User: How does this minibinder sit on its target, a cellulose synthase sequence from Pseudomonadota?

Target: MIREAVEYQPAETDQWTMDGLSLLTAMIGSEVFGTATRGQADAFFGAVGRRIASLLQVADISDGDALMARINRLWRTLGWGEAQLRMTDDAIMIQHVGLPETLQGDVDGRWADMAPPLLRGAYDAWFRALGGGADLHTSVLQWRDGIMEIRHGR

Starting design: MESREEEGRRFLRAFRRYEREIRRAIRRGDLREYMRLARKVLEEAGLPNLFFGAVFYWLRNRPRR

Co-folded model of the target and the binder:
């Protein structure tokens, strides 16, 4: 029995329809989580989230609905769903739905580890740009059943 | 066009008029009343669109439970 990658038929065709950016992203995730501490990996993807946030200017926005409309235009363009903002008595709460559950080529399942710190970093950057001080913090409370819950508060 | 310092002074003058009521609303955890008062301050200061400033003030000053 000889195993060769010489003849490549329906599987290669399906691979050619694979999203190469998803594969690259998954491989980056595998490398980072495979060689760094969890804290270092979280910081790295948090920094990626801050860079994504910098694609939008939000400092001139003074209305919660206007903010979310602009942010959701970005998320829609990326295929990362949409988010809603609400106030509680001690926090701003973000409910983000429609993120991809997996990425093509993510054999190690690292998207679940990457997305929370990345989204935390993005929302944190936007709230800071809107005037949030250093005594307010952004954290991901959970990501379950397609819903990521993010809190900004003390 | 008005400087940020001038905006800040207008805000502080308006805020001081409602400060007692605002602090009470914050102590009681009465978000609805707080936002009503904050809107009045912003309107009287001529700054009706500084919504996030009011939000962050609430978050910083709310007593912990």
């Amino acid at each position: 029995m000889i195993r060769e990658a010489v003849e490549y038929q329906p599987a290669e065709t399906d691979q050619w329809t694979m999203d190469g950016l998803s594969l690259l992203t998954a491989m980056i995730g595998s490398e980072v989580f495979g060689t760094a501490t969890r804290g270092q990996a979280d910081a790295f993807f948090g920094a990626v989230g801050r860079r994504i946030a910098s694609l939008l200017q939000v400092a001139d926005i003074s209305d919660g609905d206007a903010l979310m409309a602009r942010i959701n235009r970005l998320w829609r363009t990326l295929g990362w769903g949409e988010a809603q903002l609400r106030m509680t008595d001690d926090a701003i709460m973000i409910q983000h739905v429609g993120l991809p559950e997996t990425l093509q080529g993510d054999v190690d399942g690292r998207w679940a580890d990457m997305a929370p710190p990345l989204l935390r970093g993005a929302y944190d950057a936007w709230f800071r740009a809107l005037g949030g001080g250093a005594d307010l913090h952004t954290s991901v409370l959970q990501w379950r059943d397609g819903i990521m819950e993010i809190r900004h508060g003390r | 066009m008005e400087s940020r310092e001038e905006e800040g002074r207008r805000f502080l003058r308006a805020f001081r008029r409602y400060e007692r009521e605002i602090r009470r609303a914050i102590r009681r955890g009465d978000l609805r009343e707080y936002m009503r008062l904050a809107r009045k301050v912003l309107e009287e200061a001529g700054l009706p669109n500084l919504f996030f400033g009011a939000v962050f003030y609430w978050l910083r000053n709310r007593p912990r439970r």

Reply: Structures and binding changes here are all computed, with no measurement to confirm them. The binder mainly uses its third helix. Its F51 and F52 lie by target S62, with F52 reaching L67 and L130, and its F56 sits among target F127, L130, G131, G132, L136 and H152. Binder L31, V55, W58 and L59 cover the target stretch from M87 to I92, while its R62 and R65 form salt bridges with target D89.

User: The first round mutates the binder with V55A, R60H, R64Y and R65Y. V55 touches target M87 and I92, R60 meets D135, L136 and R154, R64 grazes R154, and R65 pairs with D89. How does the interaction change?

Reply: It is predicted to weaken, and no reliable pose emerges. Shrinking V55 and losing the R65 salt bridge could both contribute.

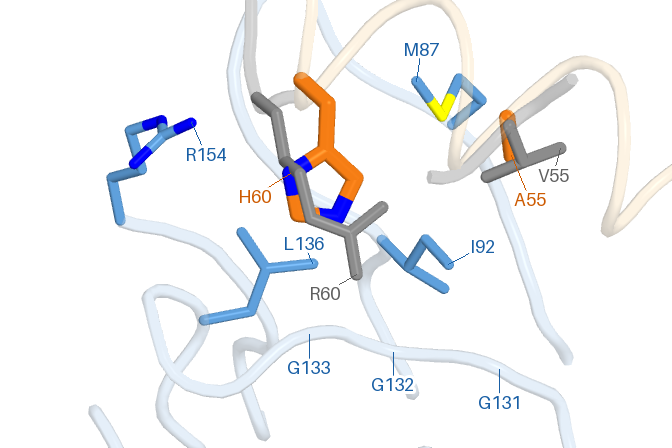
R60H and V55A near target M87, I92 and L136, with old side chains gray, new ones orange and target residues blue. The close-ups each come from a single predicted structure, whose polar contacts are dashed; the text follows the consensus of the predictions, so the two can differ.

User: Could F52N, F56Y, L59K and R64K boost affinity? F52 and F56 flank target L130, L59 rests on I92 and L136, and R64 skims R154.

Reply: No, predicted binding drops sharply, with no dependable pose. Polar asparagine and charged lysine probably suit those greasy surfaces poorly, though no mutation is isolated.

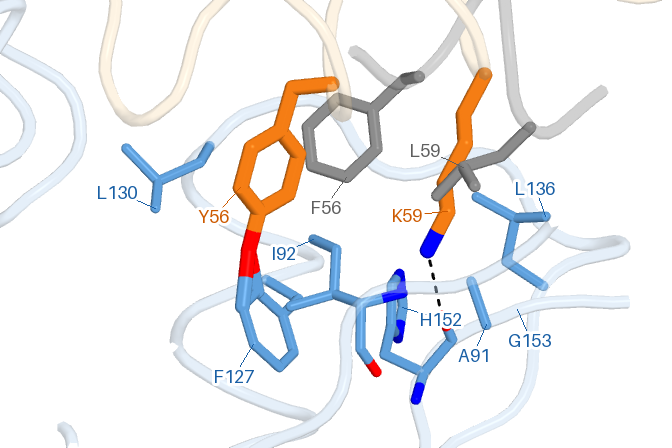
L59K and F56Y beside target I92, F127 and H152.

User: Before I order L50D with F56D, do they hurt binding? L50 has no steady contact, while F56 fills the target pocket around L130 and L136.

Reply: Yes, predicted binding suffers badly, and the placement becomes uncertain. Burying a carboxylate where a ring sat is probably costly.

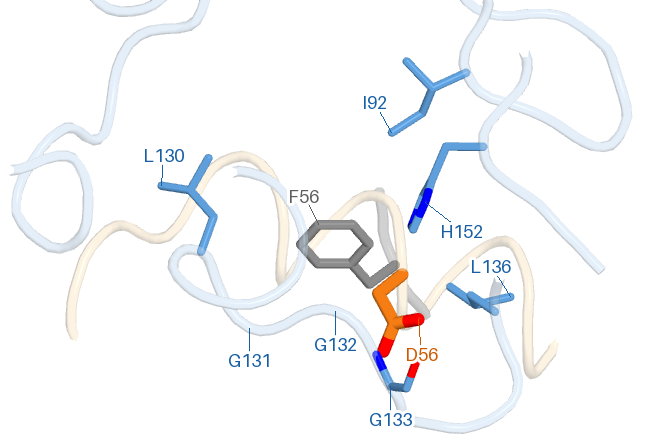
F56D among target L130, L136 and H152.

User: What do N49Q, F52S, L59N and R60L do? N49 brushes target S62, F52 covers L67 and L130, L59 meets I92, and R60 lies against D135.

Reply: The modelled interaction is greatly diminished, leaving no trustworthy pose. Two hydrophobic contacts pass to small polar residues, a plausible cause.

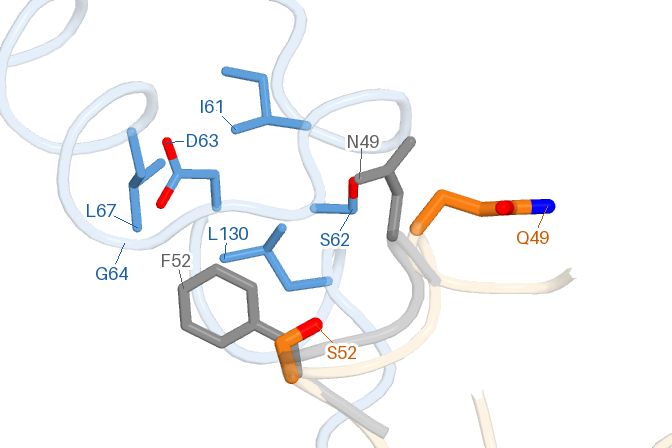
F52S and N49Q, overlaid on the baseline pose, near target S62 and L67.

User: Could F56Q and L59M improve binding? Both original residues touch target L136.

Reply: No, binding is expected to fall steeply, and no pose is convincing. Methionine stays hydrophobic, so I suspect the lost ring at 56 more.

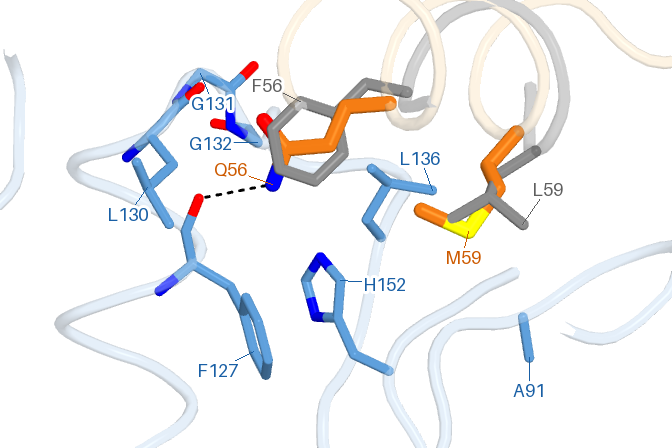
L59M and F56Q near target A91, L130 and L136.

User: Is there harm in L31I, N49F, L59Y and R65K? L31 touches target M87, N49 grazes S62, L59 lies along D90 to I92, and R65 pairs with D89.

Reply: No, the prediction is essentially neutral, so the baseline stays. Y59 keeps leucine's contacts and adds hydrogen bonds to the target backbone at T88 and A91, while I31 also reaches D89. Both salt bridges to D89 vanish, perhaps offsetting those gains.

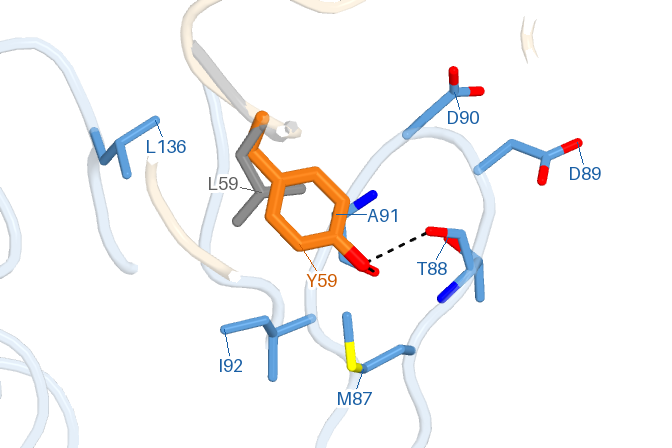
L59Y beside target T88, A91 and I92.

User: How do N49T, F56A, L59V and R60Q alter things? N49 is at the edge by target S62, and the other three surround L136.

Reply: Predicted binding is much weaker, with no settled pose. Smaller side chains at 56 and 59 probably leave the central surface underfilled.

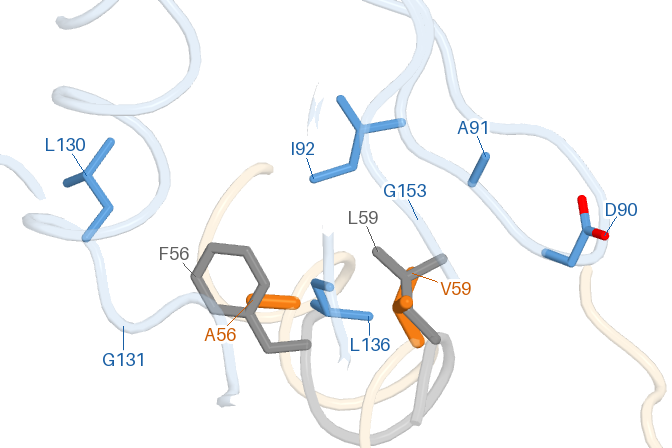
L59V and F56A near target I92, L130 and L136.

User: Could E7R, F51Y, F52W and F56Y raise affinity? E7 makes no lasting contact, F51 touches target S62, F52 spans S62 to L130, and F56 occupies the pocket by F127.

Reply: Yes, binding is predicted to improve, and this becomes the baseline. Y51 extends to target D63 and G64, W52 hydrogen bonds to the I61 backbone, and Y56 bonds to H152 and the F127 backbone. R7 touches nothing steadily. The rings seem to keep their packing while satisfying nearby polar groups, though none earns sole credit. F56Y also appeared in round two, so its companions there look more suspect.

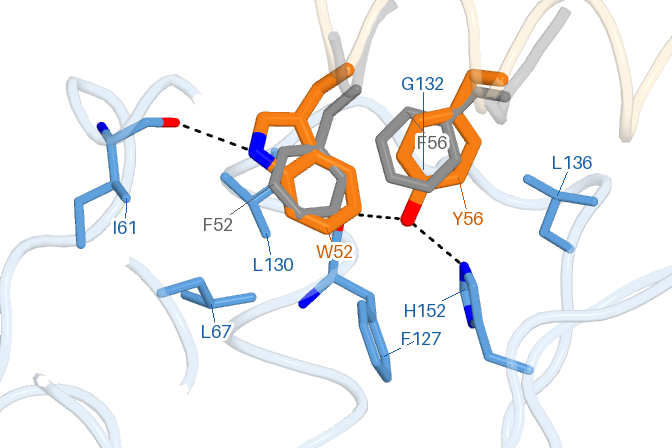
F56Y and F52W with target I61, F127 and H152.

User: Would E43D and N49M hurt? E43 is off the interface, and N49 only brushes target S62.

Reply: No, modelled binding stays about level and the baseline stands. Neither new residue holds a contact, which may explain the indifference.

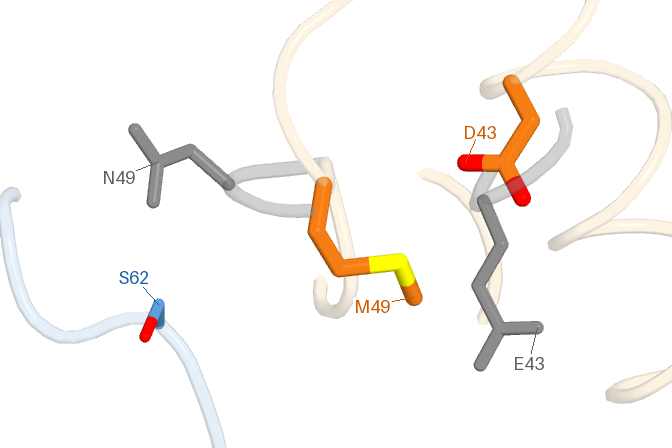
N49M and E43D, with target S62.

User: What about L42I and R62V? L42 has no steady contact, while R62 has a salt bridge and hydrogen bond to target D89, plus a backbone bond to R154.

Reply: The predicted interaction is enhanced, and both mutations carry forward. V62 rests on target D90 and keeps the R154 bond. The salt bridge is evidently dispensable here. A compact side chain may fit this loop better, but I42 could also help internally.

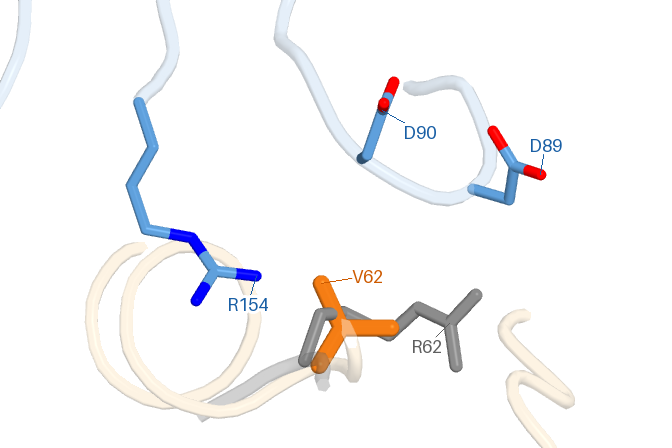
R62V near target D89, D90 and R154.

User: Could Y51F, R60H, N61F and V62I add affinity? Y51 touches target S62 and D63, R60 now bonds to the G131 backbone and pairs with D135, N61 is free, and V62 meets D90.

Reply: No, predicted binding falls heavily. F51 keeps its contacts and F61 makes none. H60 hydrogen bonds to D135 but lacks the salt bridge and G131 bond, and I62 loses hold of the target. Those losses probably matter.

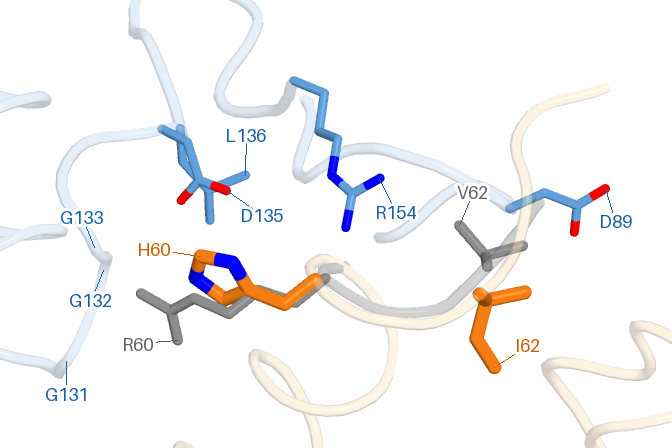
R60H and V62I near target G131, D135 and R154.

User: Before I order E43D, N49M, G53F and A54L, do they damage binding? Only N49 touches the target, lightly, at S62.

Reply: No, they are predicted to help, and all four join the baseline. M49 still just grazes S62 and the others make no steady contact, but binder M35 now reaches target M87, and R60 gains a backbone bond to R154. Since E43D and N49M were neutral on an earlier baseline, F53 and L54 may be bracing the helix, though the contacts cannot establish that.

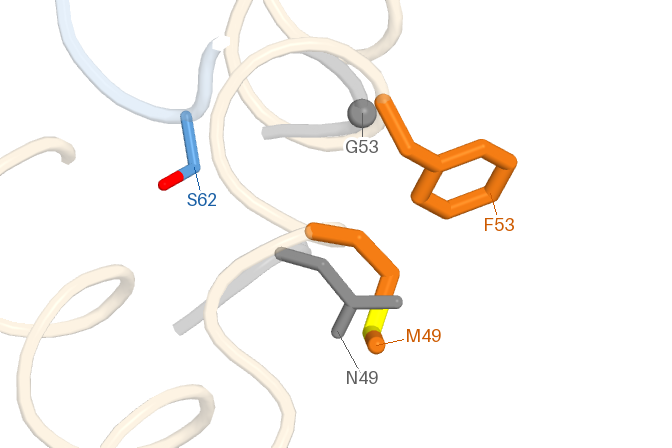
N49M and G53F, with target S62.

User: How do M35K, W52F, Y56D and V62R change the interaction? M35 touches target M87, W52 bonds to I61, Y56 to F127 and H152, and V62 rests on D90.

Reply: It is greatly diminished in the prediction, with no credible pose. Aspartate in the aromatic pocket is again the leading suspect.

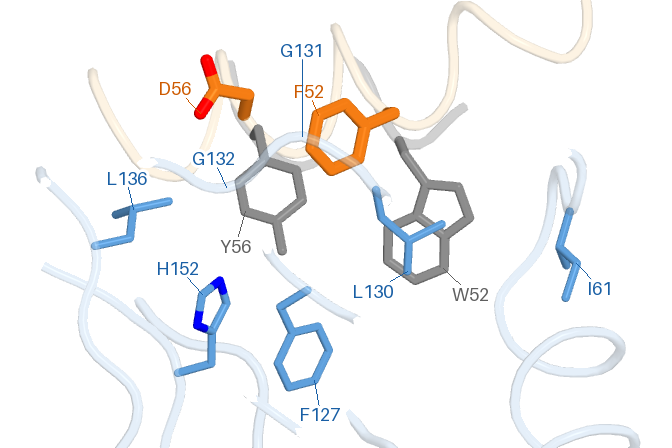
W52F and Y56D, overlaid on the baseline pose, near target I61, F127 and H152.

User: Could Y51F, W52F, V55I and V62R strengthen binding? Y51 and W52 lie over target S62 and D63, V55 touches M87, and V62 meets D90.

Reply: No, expected binding is far weaker. F52 loses the I61 hydrogen bond and its contacts with S62 and G64, and M35 leaves target M87. I55 reaches I92 and R62 regains the D89 salt bridge, apparently without compensating.

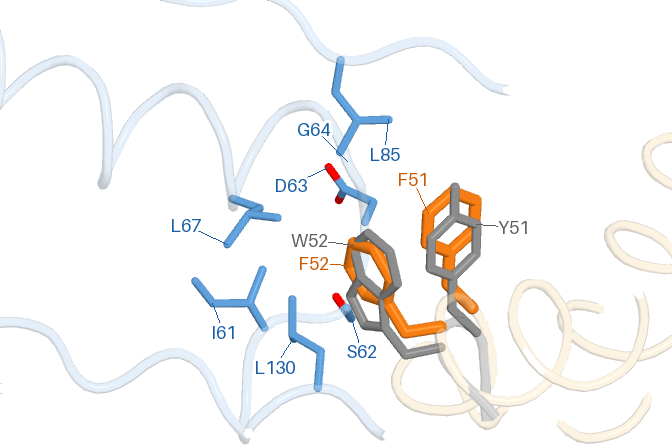
W52F and Y51F near target I61, S62 and D63.

User: Do P48D, V55L, V62I and R64K hurt? P48 skims target S62, V55 touches M87, V62 touches D90, and R64 sits near the similarly charged R154.

Reply: Yes, predicted binding suffers greatly. L55 adds target I92 and K64 leans on R154, but I62 loses D90 and M35 loses M87. Extra bulk at 55 or 62 may shift the fit. D48 still grazes S62, and might place charge near the acidic D63.

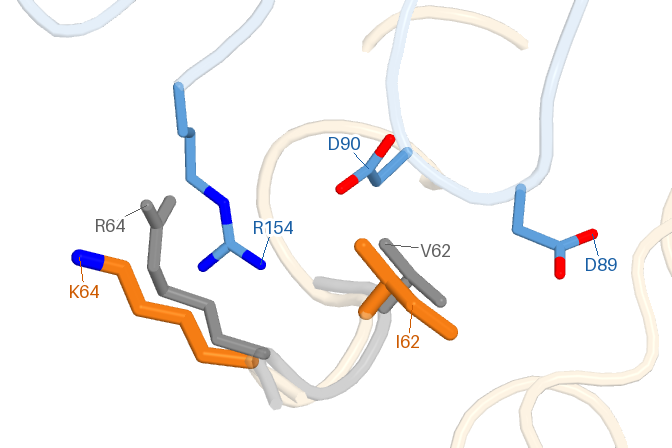
V62I and R64K near target D89, D90 and R154.

User: What is the effect of M49Y and L59S? M49 brushes target S62, and L59 lies on A91 and I92.

Reply: The computed interaction weakens severely and the pose becomes unreliable. Position 49 has accepted an aromatic before, so serine's failure to cover I92 is the likelier cause.

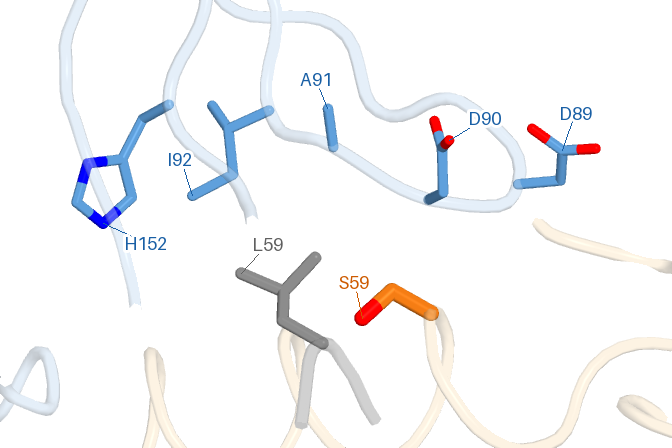
L59S beside target A91 and I92.

User: Could L31F, Y51E, N61T and V62D tighten binding? L31 touches target M87 and T88, Y51 covers S62 and D63, N61 grazes R154, and V62 meets D90.

Reply: No, a large loss is predicted. F31 extends to target D89, but E51 puts negative charge beside D63, D62 gives up D90, and T61 makes no steady contact. Repulsion from these acidic loops is a reasonable explanation.

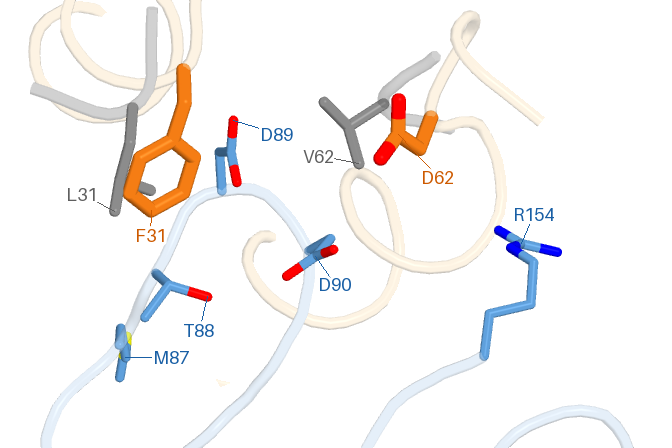
L31F and V62D near target M87, D89 and D90.

User: Would P48T, R60D, N61D and R64Q harm binding? P48 skims target S62, R60 holds G131 and D135, and N61 and R64 lie near R154.

Reply: Yes, predicted binding suffers badly, without a reliable pose. Reversing the charge at 60 probably turns attraction to target D135 into repulsion.

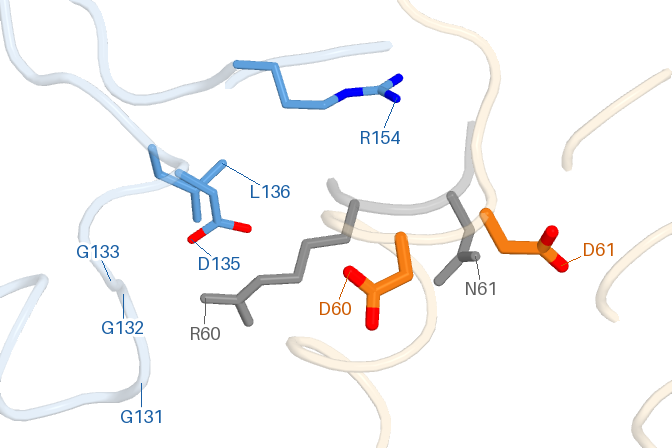
R60D and N61D, overlaid on the baseline pose, near target D135 and R154.

User: Which design comes out best overall?

Reply: The round twelve design, which has a confidently modelled interface and far better predicted binding than the start. It carries E7R, L42I, E43D, N49M, F51Y, F52W, G53F, A54L, F56Y and R62V.

Final design: MESREERGRRFLRAFRRYEREIRRAIRRGDLREYMRLARKVIDEAGLPMLYWFLVYYWLRNVPRR

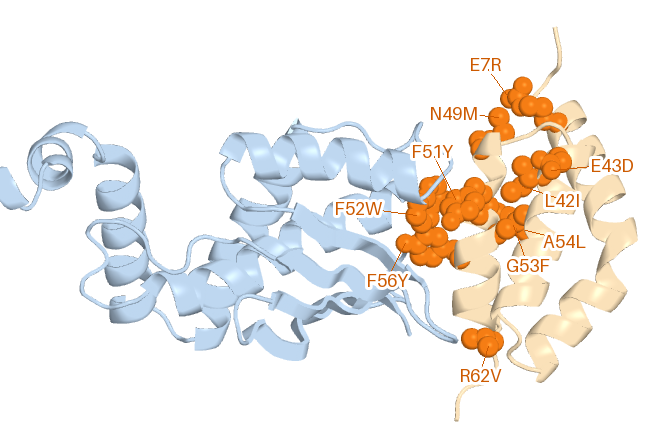
The final complex, target pale blue and binder pale orange, with side chains that differ from the start as orange spheres.

User: What does this target want from a binder?

Reply: The predictions favor aromatic side chains that can also hydrogen bond: binder W52 over target L67 and L130, bonding to I61, and Y56 in the L130 and L136 pocket, bonding to F127 and H152. Y51 covers target S62 and D63 alongside them.

Binder L31, M35 and V55 supply hydrophobic cover for target M87, and W58 holds D89. Position 59 favors a sizeable residue, leucine or possibly tyrosine, against I92. Arginine suits 60, opposite target D135, and compact valine suits 62. Bulky hydrophobics at 53 and 54 may help indirectly.

The predictions disfavor small or nonaromatic polar residues at 52, 56 and 59, acids facing target D63, D90 or D135, and enlarging V55 or V62. Because the mutations came in groups, each single preference remains an inference.